The target is an SRPBCC family protein from Myxococcia, or possibly one domain of it. The site is largely hydrophobic, bordered by a helix that carries Q, E, T and V side chains and by loops rich in leucine and proline. The binder is a nanobody.

Target sequence: MEITISENFQVSADSIWNLLRDFGGLLKWNSGSIESVTVDGEGLGAVRTIGLPGGAILQEKLEAFDDSGRSFSYSFTGKLLLPFENYLATMTVIPTEEESCKVRWESTFDPGPLSEAQAKETIEGVYRSGLSDLRKAAEG

Starting nanobody: QVQLVESGGGLVQVGGSLRLSCVVSGSVDYILGMGWYRQAPGKRREMVADIKVGGIINYAGSVKGRFTISRDNAKKTSYLQMNNVKPEDTGVYYCRLRTVDDYWGQGTQVTVSS

Structure prediction before any mutation:
Amino acid sequence: MEITISENFQVSADSIWNLLRDFGGLLKWNSGSIESVTVDGEGLGAVRTIGLPGGAILQEKLEAFDDSGRSFSYSFTGKLLLPFENYLATMTVIPTEEESCKVRWESTFDPGPLSEAQAKETIEGVYRSGLSDLRKAAEG
Amino acid sequence: QVQLVESGGGLVQVGGSLRLSCVVSGSVDYILGMGWYRQAPGKRREMVADIKVGGIINYAGSVKGRFTISRDNAKKTSYLQMNNVKPEDTGVYYCRLRTVDDYWGQGTQVTVSS
Repeated sequence: MEITISENFQVSADSIWNLLRDFGGLLKWNSGSIESVTVDGEGLGAVRTIGLPGGAILQEKLEAFDDSGRSFSYSFTGKLLLPFENYLATMTVIPTEEESCKVRWESTFDPGPLSEAQAKETIEGVYRSGLSDLRKAAEG
Repeated sequence: QVQLVESGGGLVQVGGSLRLSCVVSGSVDYILGMGWYRQAPGKRREMVADIKVGGIINYAGSVKGRFTISRDNAKKTSYLQMNNVKPEDTGVYYCRLRTVDDYWGQGTQVTVSS
């Protein structure tokens, strides 16, 4: 199945990309839902380990990085919190005007035992919450 | 197999505090969310607080700043700390666990008195 969420921002694409391009810097913008981040490795194949409220751990692996295209992709690794197979997510920053841009957050995956409705609600909720945090970090 | 048991309900004075607990028994895969709901007489069950996968915490507007949801994964327990309670907080409080399946506890009564 496929998920796509896009939102417009009233700041330059570079302003947003400077927050997103640092794979281990997640707390700089997604701090509302996340308690800690550590990174193992550098560049492609790096794994960020994300501490969530209540002691849950999420691990994400950097699968693609395009600095000039303002895009990166990641997968789930380690012990999975969600039963998705072949999860690949991509964040892309698309300039619209000099001081505005669109952020697109999209993924492809097999939902496993979850219904498509359950999976859609779950992933869109995460993306919308993360984009809300990103807006606070970028626009103040 | 999977059971949710709420505890900590009772009588509390306006402005007081109460802590509800929800213990999960049984084996659970892939938690999508865990939360607290309440139902006043003659009203529909409403969300009070939840923690969703990814660390997203939400509160109903009427309790924000007064109630705090938390989890202890090692104890398989969720807590609802209720501070500065009001008469409108009176109701039956239910724990909810969402996985592939949707689980509810039996409920615990909270009564706020003046």

Residues are numbered sequentially along each chain, not by an antibody scheme. All structures and outcomes here are computed rather than measured.

At the start, the binder's Y30 in CDR1 lies against the target's L80–P83 loop, and its L32 meets target L114. In CDR2, V53 touches target L81 and L82, while I56 rests on target V126 and S129. In CDR3, R98 forms a salt bridge with target E121, and V100 contacts target P113, L114 and Q118. Each trial alters the parent sequence, meaning the best design so far.

## Trial 1: Y30L and G55Y

Would Y30L with G55Y leave the nanobody binding any differently from the starting design? Yes, it is predicted to bind far more weakly. No reliable pose emerges, so the new contacts are unknown. Leucine may cover the target's L80–P83 loop less well than the ring does, or tyrosine may be too bulky where glycine only grazes target S33, L52 and P53. The parent sequence stays.

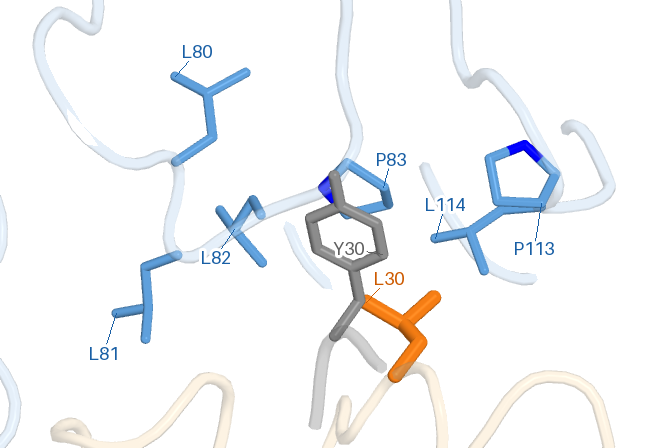
Y30L beside target L80–P83, with the old side chain gray, the new one orange and target residues blue. Throughout, dashed lines are the polar contacts of just the one model drawn; a bond that most other predictions lack is treated as absent in the text.

## Trial 2: Y30W and G54Y

How would you characterise the impact of Y30W and G54Y on the bound state? It is predicted to be stabilised. Binder G54 scarcely reaches the target, whereas Y54 settles among target L58, L81, L82, T122 and V126. W30 keeps target L81–P83, though not L80, and binder L32 gains target L82 and Q118. Filling a vacant hydrophobic pocket is a plausible cause, but neither swap is tested alone. Both enter the parent sequence.

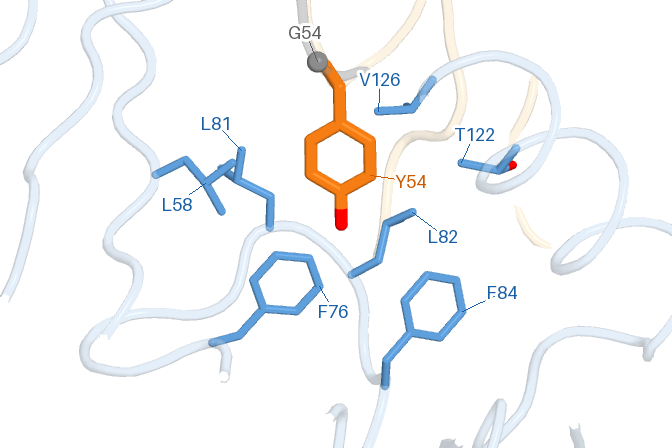
G54Y among target L58, L81, L82, T122 and V126.

## Trial 3: R98P and V100I

Is predicted binding lower or higher after R98P and V100I in CDR3? Much lower, and the complex cannot be placed with confidence. Proline has no charge to pair with target E121 and restricts the backbone, which might also disturb the hydrogen bond from binder position 100 to target Q118. Neither swap is kept.

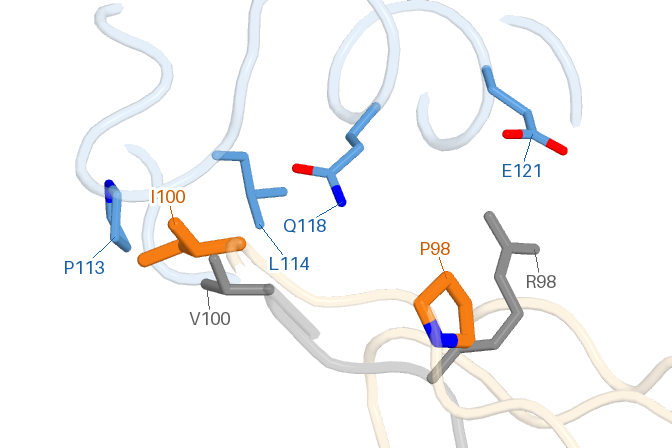
R98P and V100I near target P113, L114, Q118 and E121.

## Trial 4: Y54W and G55A

Up, down or flat: predicted binding after Y54W and G55A? Down. Tryptophan reaches target F76 but gives up L81 and T122, and binder L32 parts from target L82. A55 presses on target P53, which glycine only brushes. The double ring may fit the pocket awkwardly, or the loop may need glycine's flexibility. The parent sequence is unchanged.

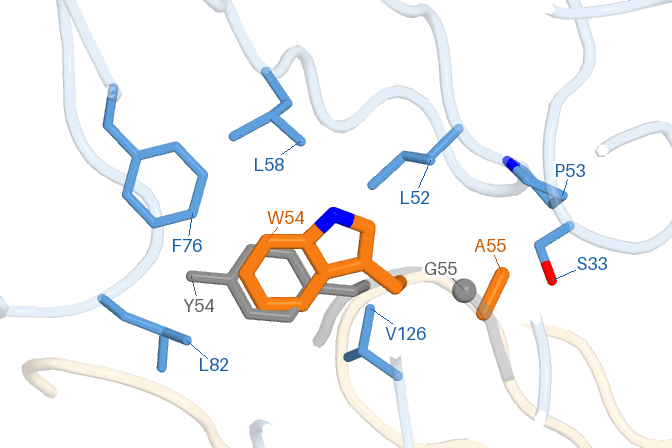
Y54W and G55A with target P53, L58, F76, L82 and V126.

## Trial 5: Y54W and G55D

Do Y54W and G55D make this nanobody a better binder? No, a far worse one by prediction. W54 again trades target L81 and T122 for F76, now adding L52, while binder L32 and V53 lose contacts. Only position 55 differs from trial 4, so aspartate appears less tolerable than alanine, perhaps because its charge lies against target P53 without a partner. Both swaps are dropped.

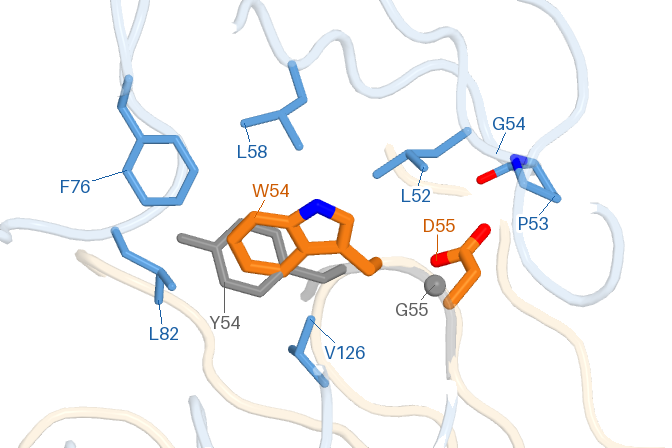
Y54W and G55D with target L52, P53, L58, F76 and V126.

## Trial 6: Y54F and I56F

Would Y54F with I56F change binding relative to the parent sequence? Yes, it is expected to weaken. F54 exchanges target T122 for F76, and F56 adds target S33 and G130 to isoleucine's V126 and S129. Meanwhile, binder L32 and V53 lose their hold on target L82 and L81, respectively. The larger ring at 56 may nudge its neighbours out of place. The parent sequence stands.

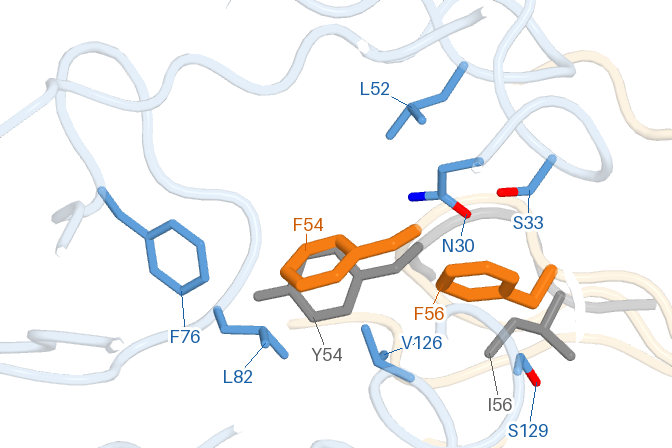
Y54F and I56F near target S33, F76, L82, V126 and S129.

## Trial 7: Y54L and I56Q

What do Y54L and I56Q do to the bound state? They are predicted to stabilise it. L54 retains target L58, L81, L82 and V126, releasing T122, and Q56 keeps V126 but leaves S129. Binder L32 and V53 lose the same contacts as in trial 6, so those contacts seem dispensable.

The framework also engages further: binder R71 rests against target P53 and hydrogen-bonds to its backbone, and binder N73 meets target A56. A compact leucine and a polar glutamine may let the nanobody seat more closely, though their contributions cannot be separated. Both join W30 in the parent sequence.

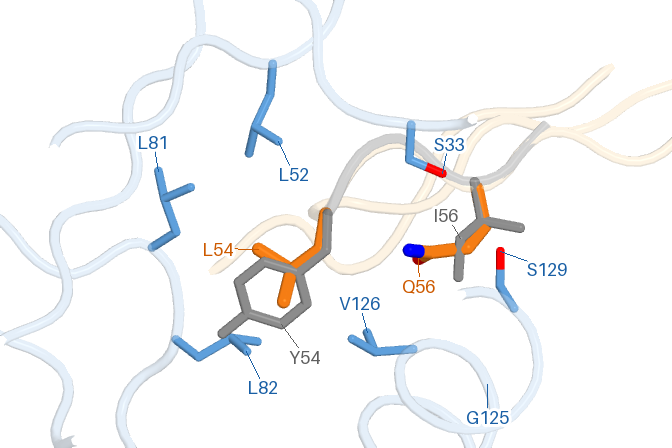
Y54L and I56Q near target L81, L82, V126 and S129.

## Trial 8: V53Y and R98N

Is predicted binding lower or higher after V53Y and R98N? Far lower. Valine touches target L82, while Y53 spreads over L81, L82, T122 and V126, apparently displacing binder L54, which loses target L58, L81 and L82. Short, neutral N98 forfeits the salt bridge to target E121 and finds no lasting partner. Either change could account for the fall, and neither is kept.

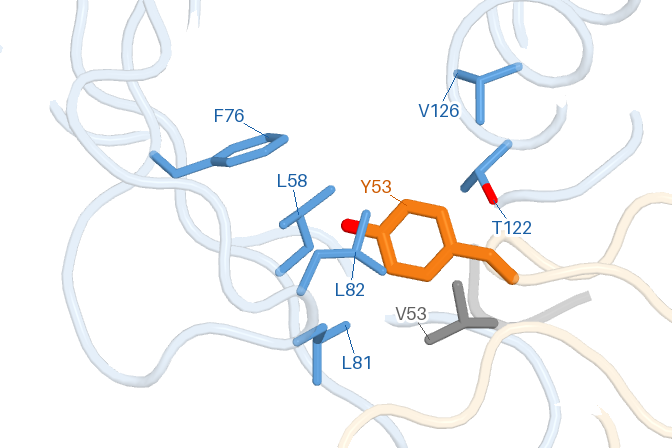
V53Y among target L81, L82, T122 and V126.

## Trial 9: I31L and G55N

Up, down or flat: predicted binding after I31L and G55N? Sharply down. Binder position 31 only skims target L81, before and after. N55 leans on target P53, while binder R71 loses its hydrogen bond there and L54 slips off target L81 and L82. A side chain at 55, even an uncharged one, seems to unsettle CDR2. The parent sequence stays.

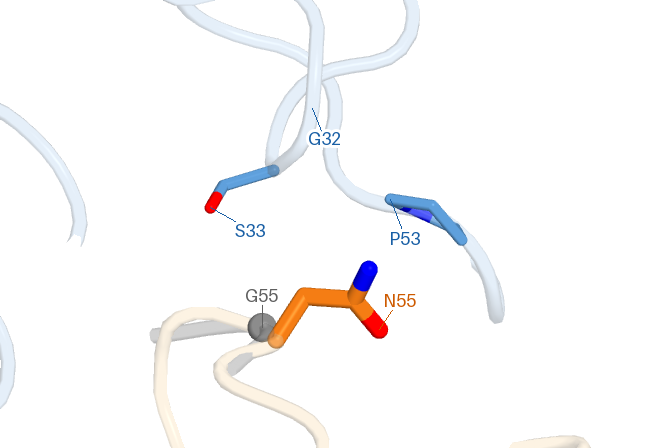
G55N beside target G32, S33 and P53.

## Trial 10: L54F and R98L

Is the nanobody a better binder with L54F and R98L? No, it is predicted to be worse. F54 keeps leucine's partners and adds target F76 and T122, but L98 makes no persistent contact in place of the salt bridge to target E121. Binder R71 and N73 also loosen against target P53 and A56. The extra hydrophobic contact seems not to repay these losses, and the pair is discarded.

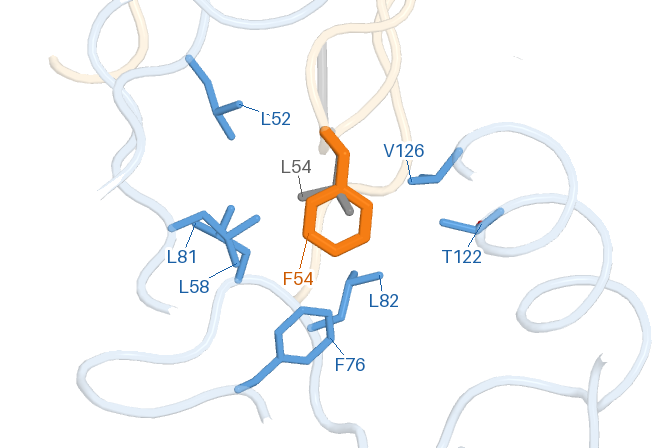
L54F among target L58, F76, L81, L82, T122 and V126.

## Trial 11: L54I and V100I

Would L54I with V100I bind any differently from the parent sequence? Yes, far more weakly in the prediction. I54 holds target L82 and V126 but loses L58 and L81, and the framework contacts thin out. I100 preserves valine's contact with target P113 and its backbone hydrogen bond to Q118. The visible damage points to position 54, where branching next to the backbone may keep isoleucine from filling the pocket. Neither swap is carried forward.

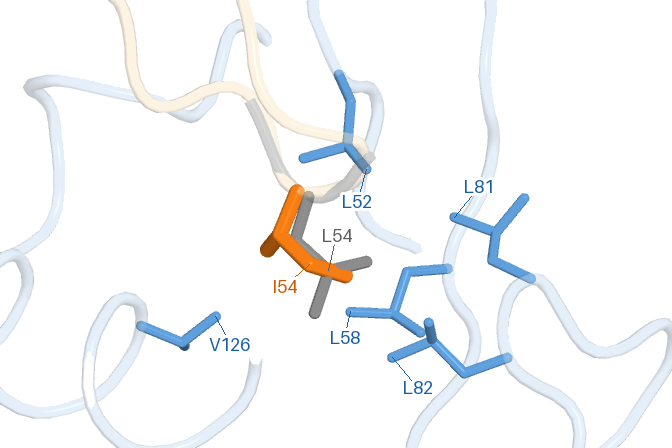
L54I with target L52, L58, L81, L82 and V126.

## Trial 12: L32P and R98K

How do L32P and R98K affect the bound state? It is predicted to be greatly destabilised, with no trustworthy pose to inspect. Proline may distort CDR1 where leucine meets target L114 and Q118. Lysine keeps the positive charge but lacks arginine's forked tip for pairing with target E121; whether it could serve alone remains open. The parent sequence is retained.

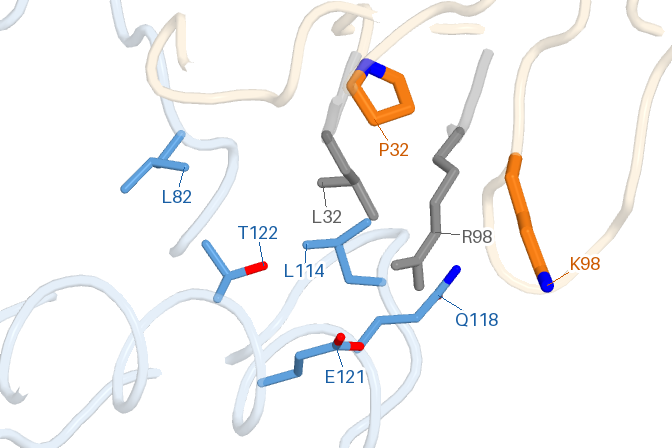
L32P and R98K near target L114, Q118 and E121.

## Trial 13: I31P and T99V

Is predicted binding lower or higher after I31P and T99V? Much lower. P31 loses isoleucine's faint contact with target L81, and V99 keeps threonine's backbone hydrogen bond to target Q118. Binder L32 leaves target Q118, and binder N73 leaves target A56. These modest changes hardly explain so large a fall, though proline may strain CDR1. Both swaps are dropped.

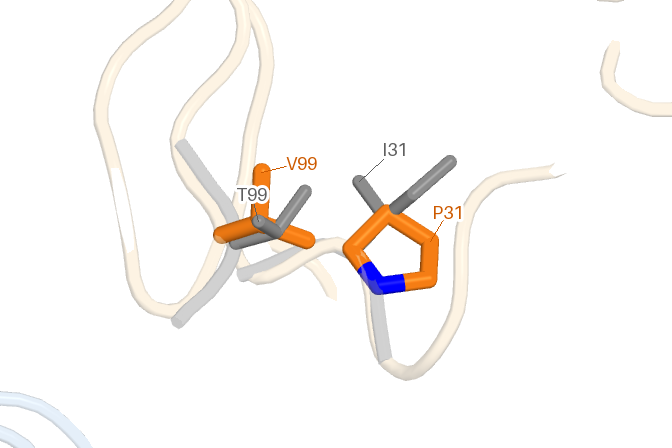
I31P and T99V, with no target residue close enough to be drawn.

## Trial 14: W30I and V53T

Up, down or flat: predicted binding after W30I and V53T? Down. In the parent sequence, W30 spans target L80–P83, whereas I30 reaches only P83. T53 touches target L81 instead of L82, binder L54 loses L81, and binder R71 lets go of target P53. A broad ring probably covers this loop better, and threonine's hydroxyl may suit the leucines poorly. The parent sequence stands.

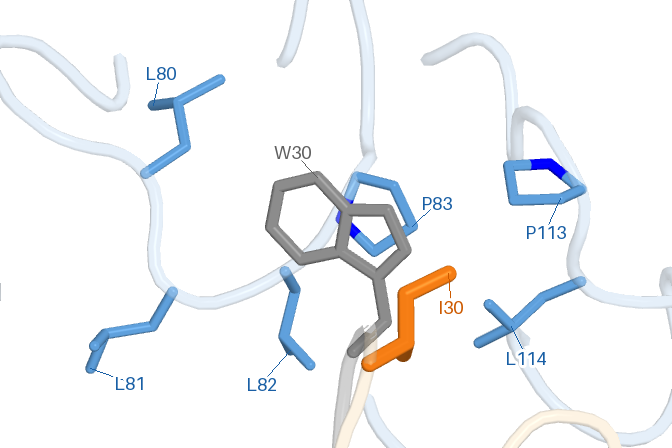
W30I beside target L80–P83, P113 and L114.

## Trial 15: L32Y and V100F

Do L32Y and V100F make a better binder? No, a much worse one is predicted, and its position on the target is uncertain. Binder L32 and V100 sit against target P113, L114 and Q118 between them, so two aromatic rings may overcrowd this corner. Neither is kept.

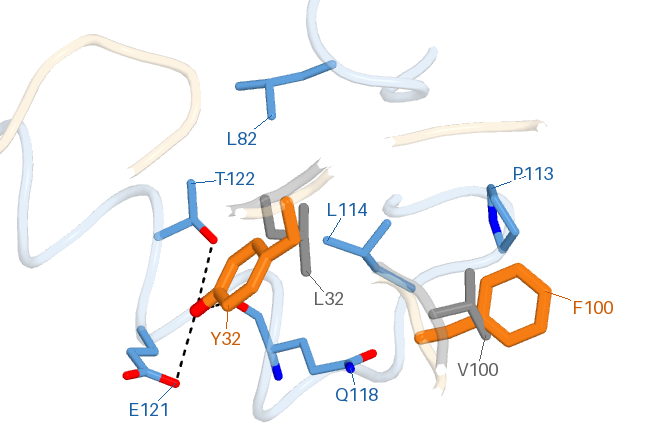
L32Y and V100F near target P113, L114 and Q118.

## Trial 16: T99N and V100R

Would T99N with V100R alter binding? Yes, it is expected to be far weaker. Both positions keep their backbone hydrogen bonds to target Q118, but R100 loses valine's contact with target P113. Binder W30 shifts from target L80–L82 to P113 and L114, suggesting that changes in CDR3 can dislodge CDR1. The parent sequence is unchanged.

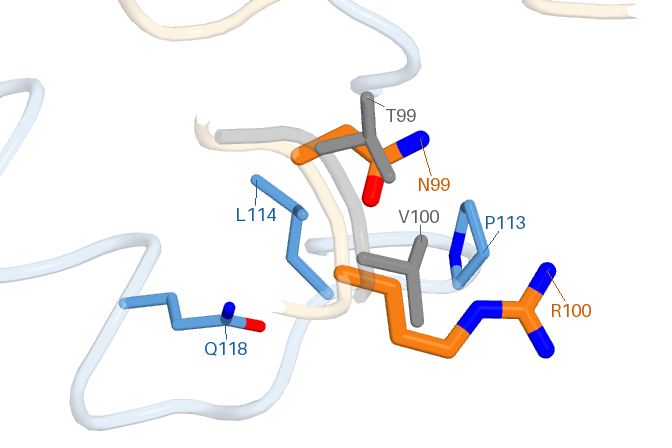
T99N and V100R near target P113, L114 and Q118.

## Trial 17: Q56A and V100E

What is the impact of Q56A and V100E on the bound state? It is predicted to be strongly destabilised. Alanine at binder position 56 only brushes the target's V126, which glutamine rests against. Binder R71 loses target P53, and binder N73 moves from target A56 to G54. E100 keeps valine's contacts but sets a negative charge beside nonpolar target P113, which may be costly. Both swaps are discarded.

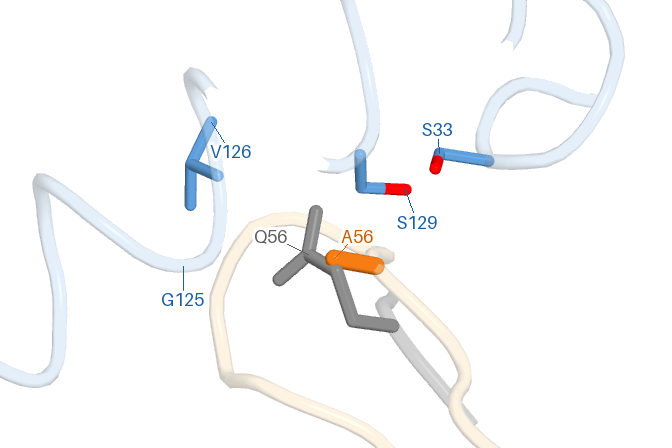
Q56A near target S33, G125, V126 and S129.

## Trial 18: I31L and V100T

Is predicted binding lower or higher after I31L and V100T? Lower. L31, like isoleucine, only grazes target L81. T100 keeps the backbone hydrogen bond to target Q118 but loses P113, and the framework loosens against target P53 and A56. Threonine is nearly valine's shape, so its polarity may be the drawback. The parent sequence stays.

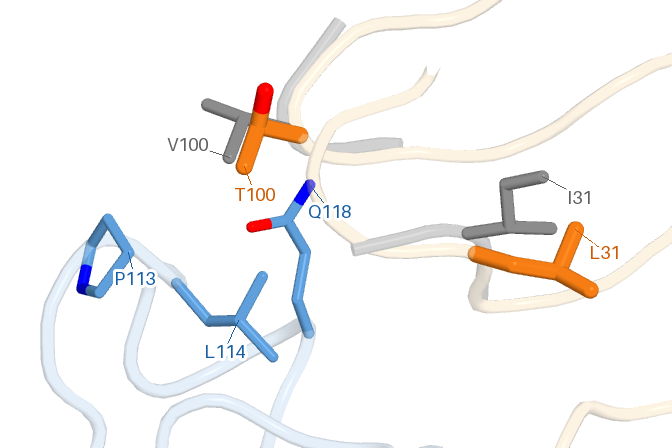
I31L and V100T, with target P113, L114 and Q118.

## What the target wants

The best design comes from trial 7. It differs from the start by Y30W, G54L and I56Q and is predicted to bind far better, with a confidently modelled interface.

Final sequence: QVQLVESGGGLVQVGGSLRLSCVVSGSVDWILGMGWYRQAPGKRREMVADIKVLGQINYAGSVKGRFTISRDNAKKTSYLQMNNVKPEDTGVYYCRLRTVDDYWGQGTQVTVSS

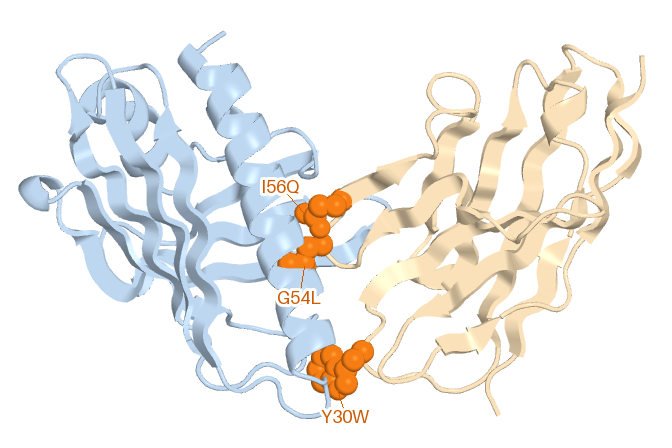
The final complex, with the target pale blue, the binder pale orange and the side chains that differ from the start as orange spheres.

Since every trial pairs two swaps, preferences at single positions are inferences. The predictions favor a broad aromatic ring at binder position 30, covering target L80–P83, and leucine at 54, filling the pocket formed by target L58, L81, L82 and V126. They favor a small valine at 53 and glycine at 55 on either side, with glutamine at 56 against target V126. In this arrangement, framework R71 and N73 hydrogen-bond to the backbone of target P53 and G54.

Along the target's helix, the predictions favor binder R98 for the salt bridge to E121, L32 against L114 and Q118, and T99 and V100 for backbone hydrogen bonds to Q118, with valine also meeting P113. They disfavor any tested side chain at 55, proline in CDR1 or CDR3, loss of the arginine at 98, and added bulk or polarity at 100. Larger residues that touch more of the target often fare worse, so fit appears to matter more than size.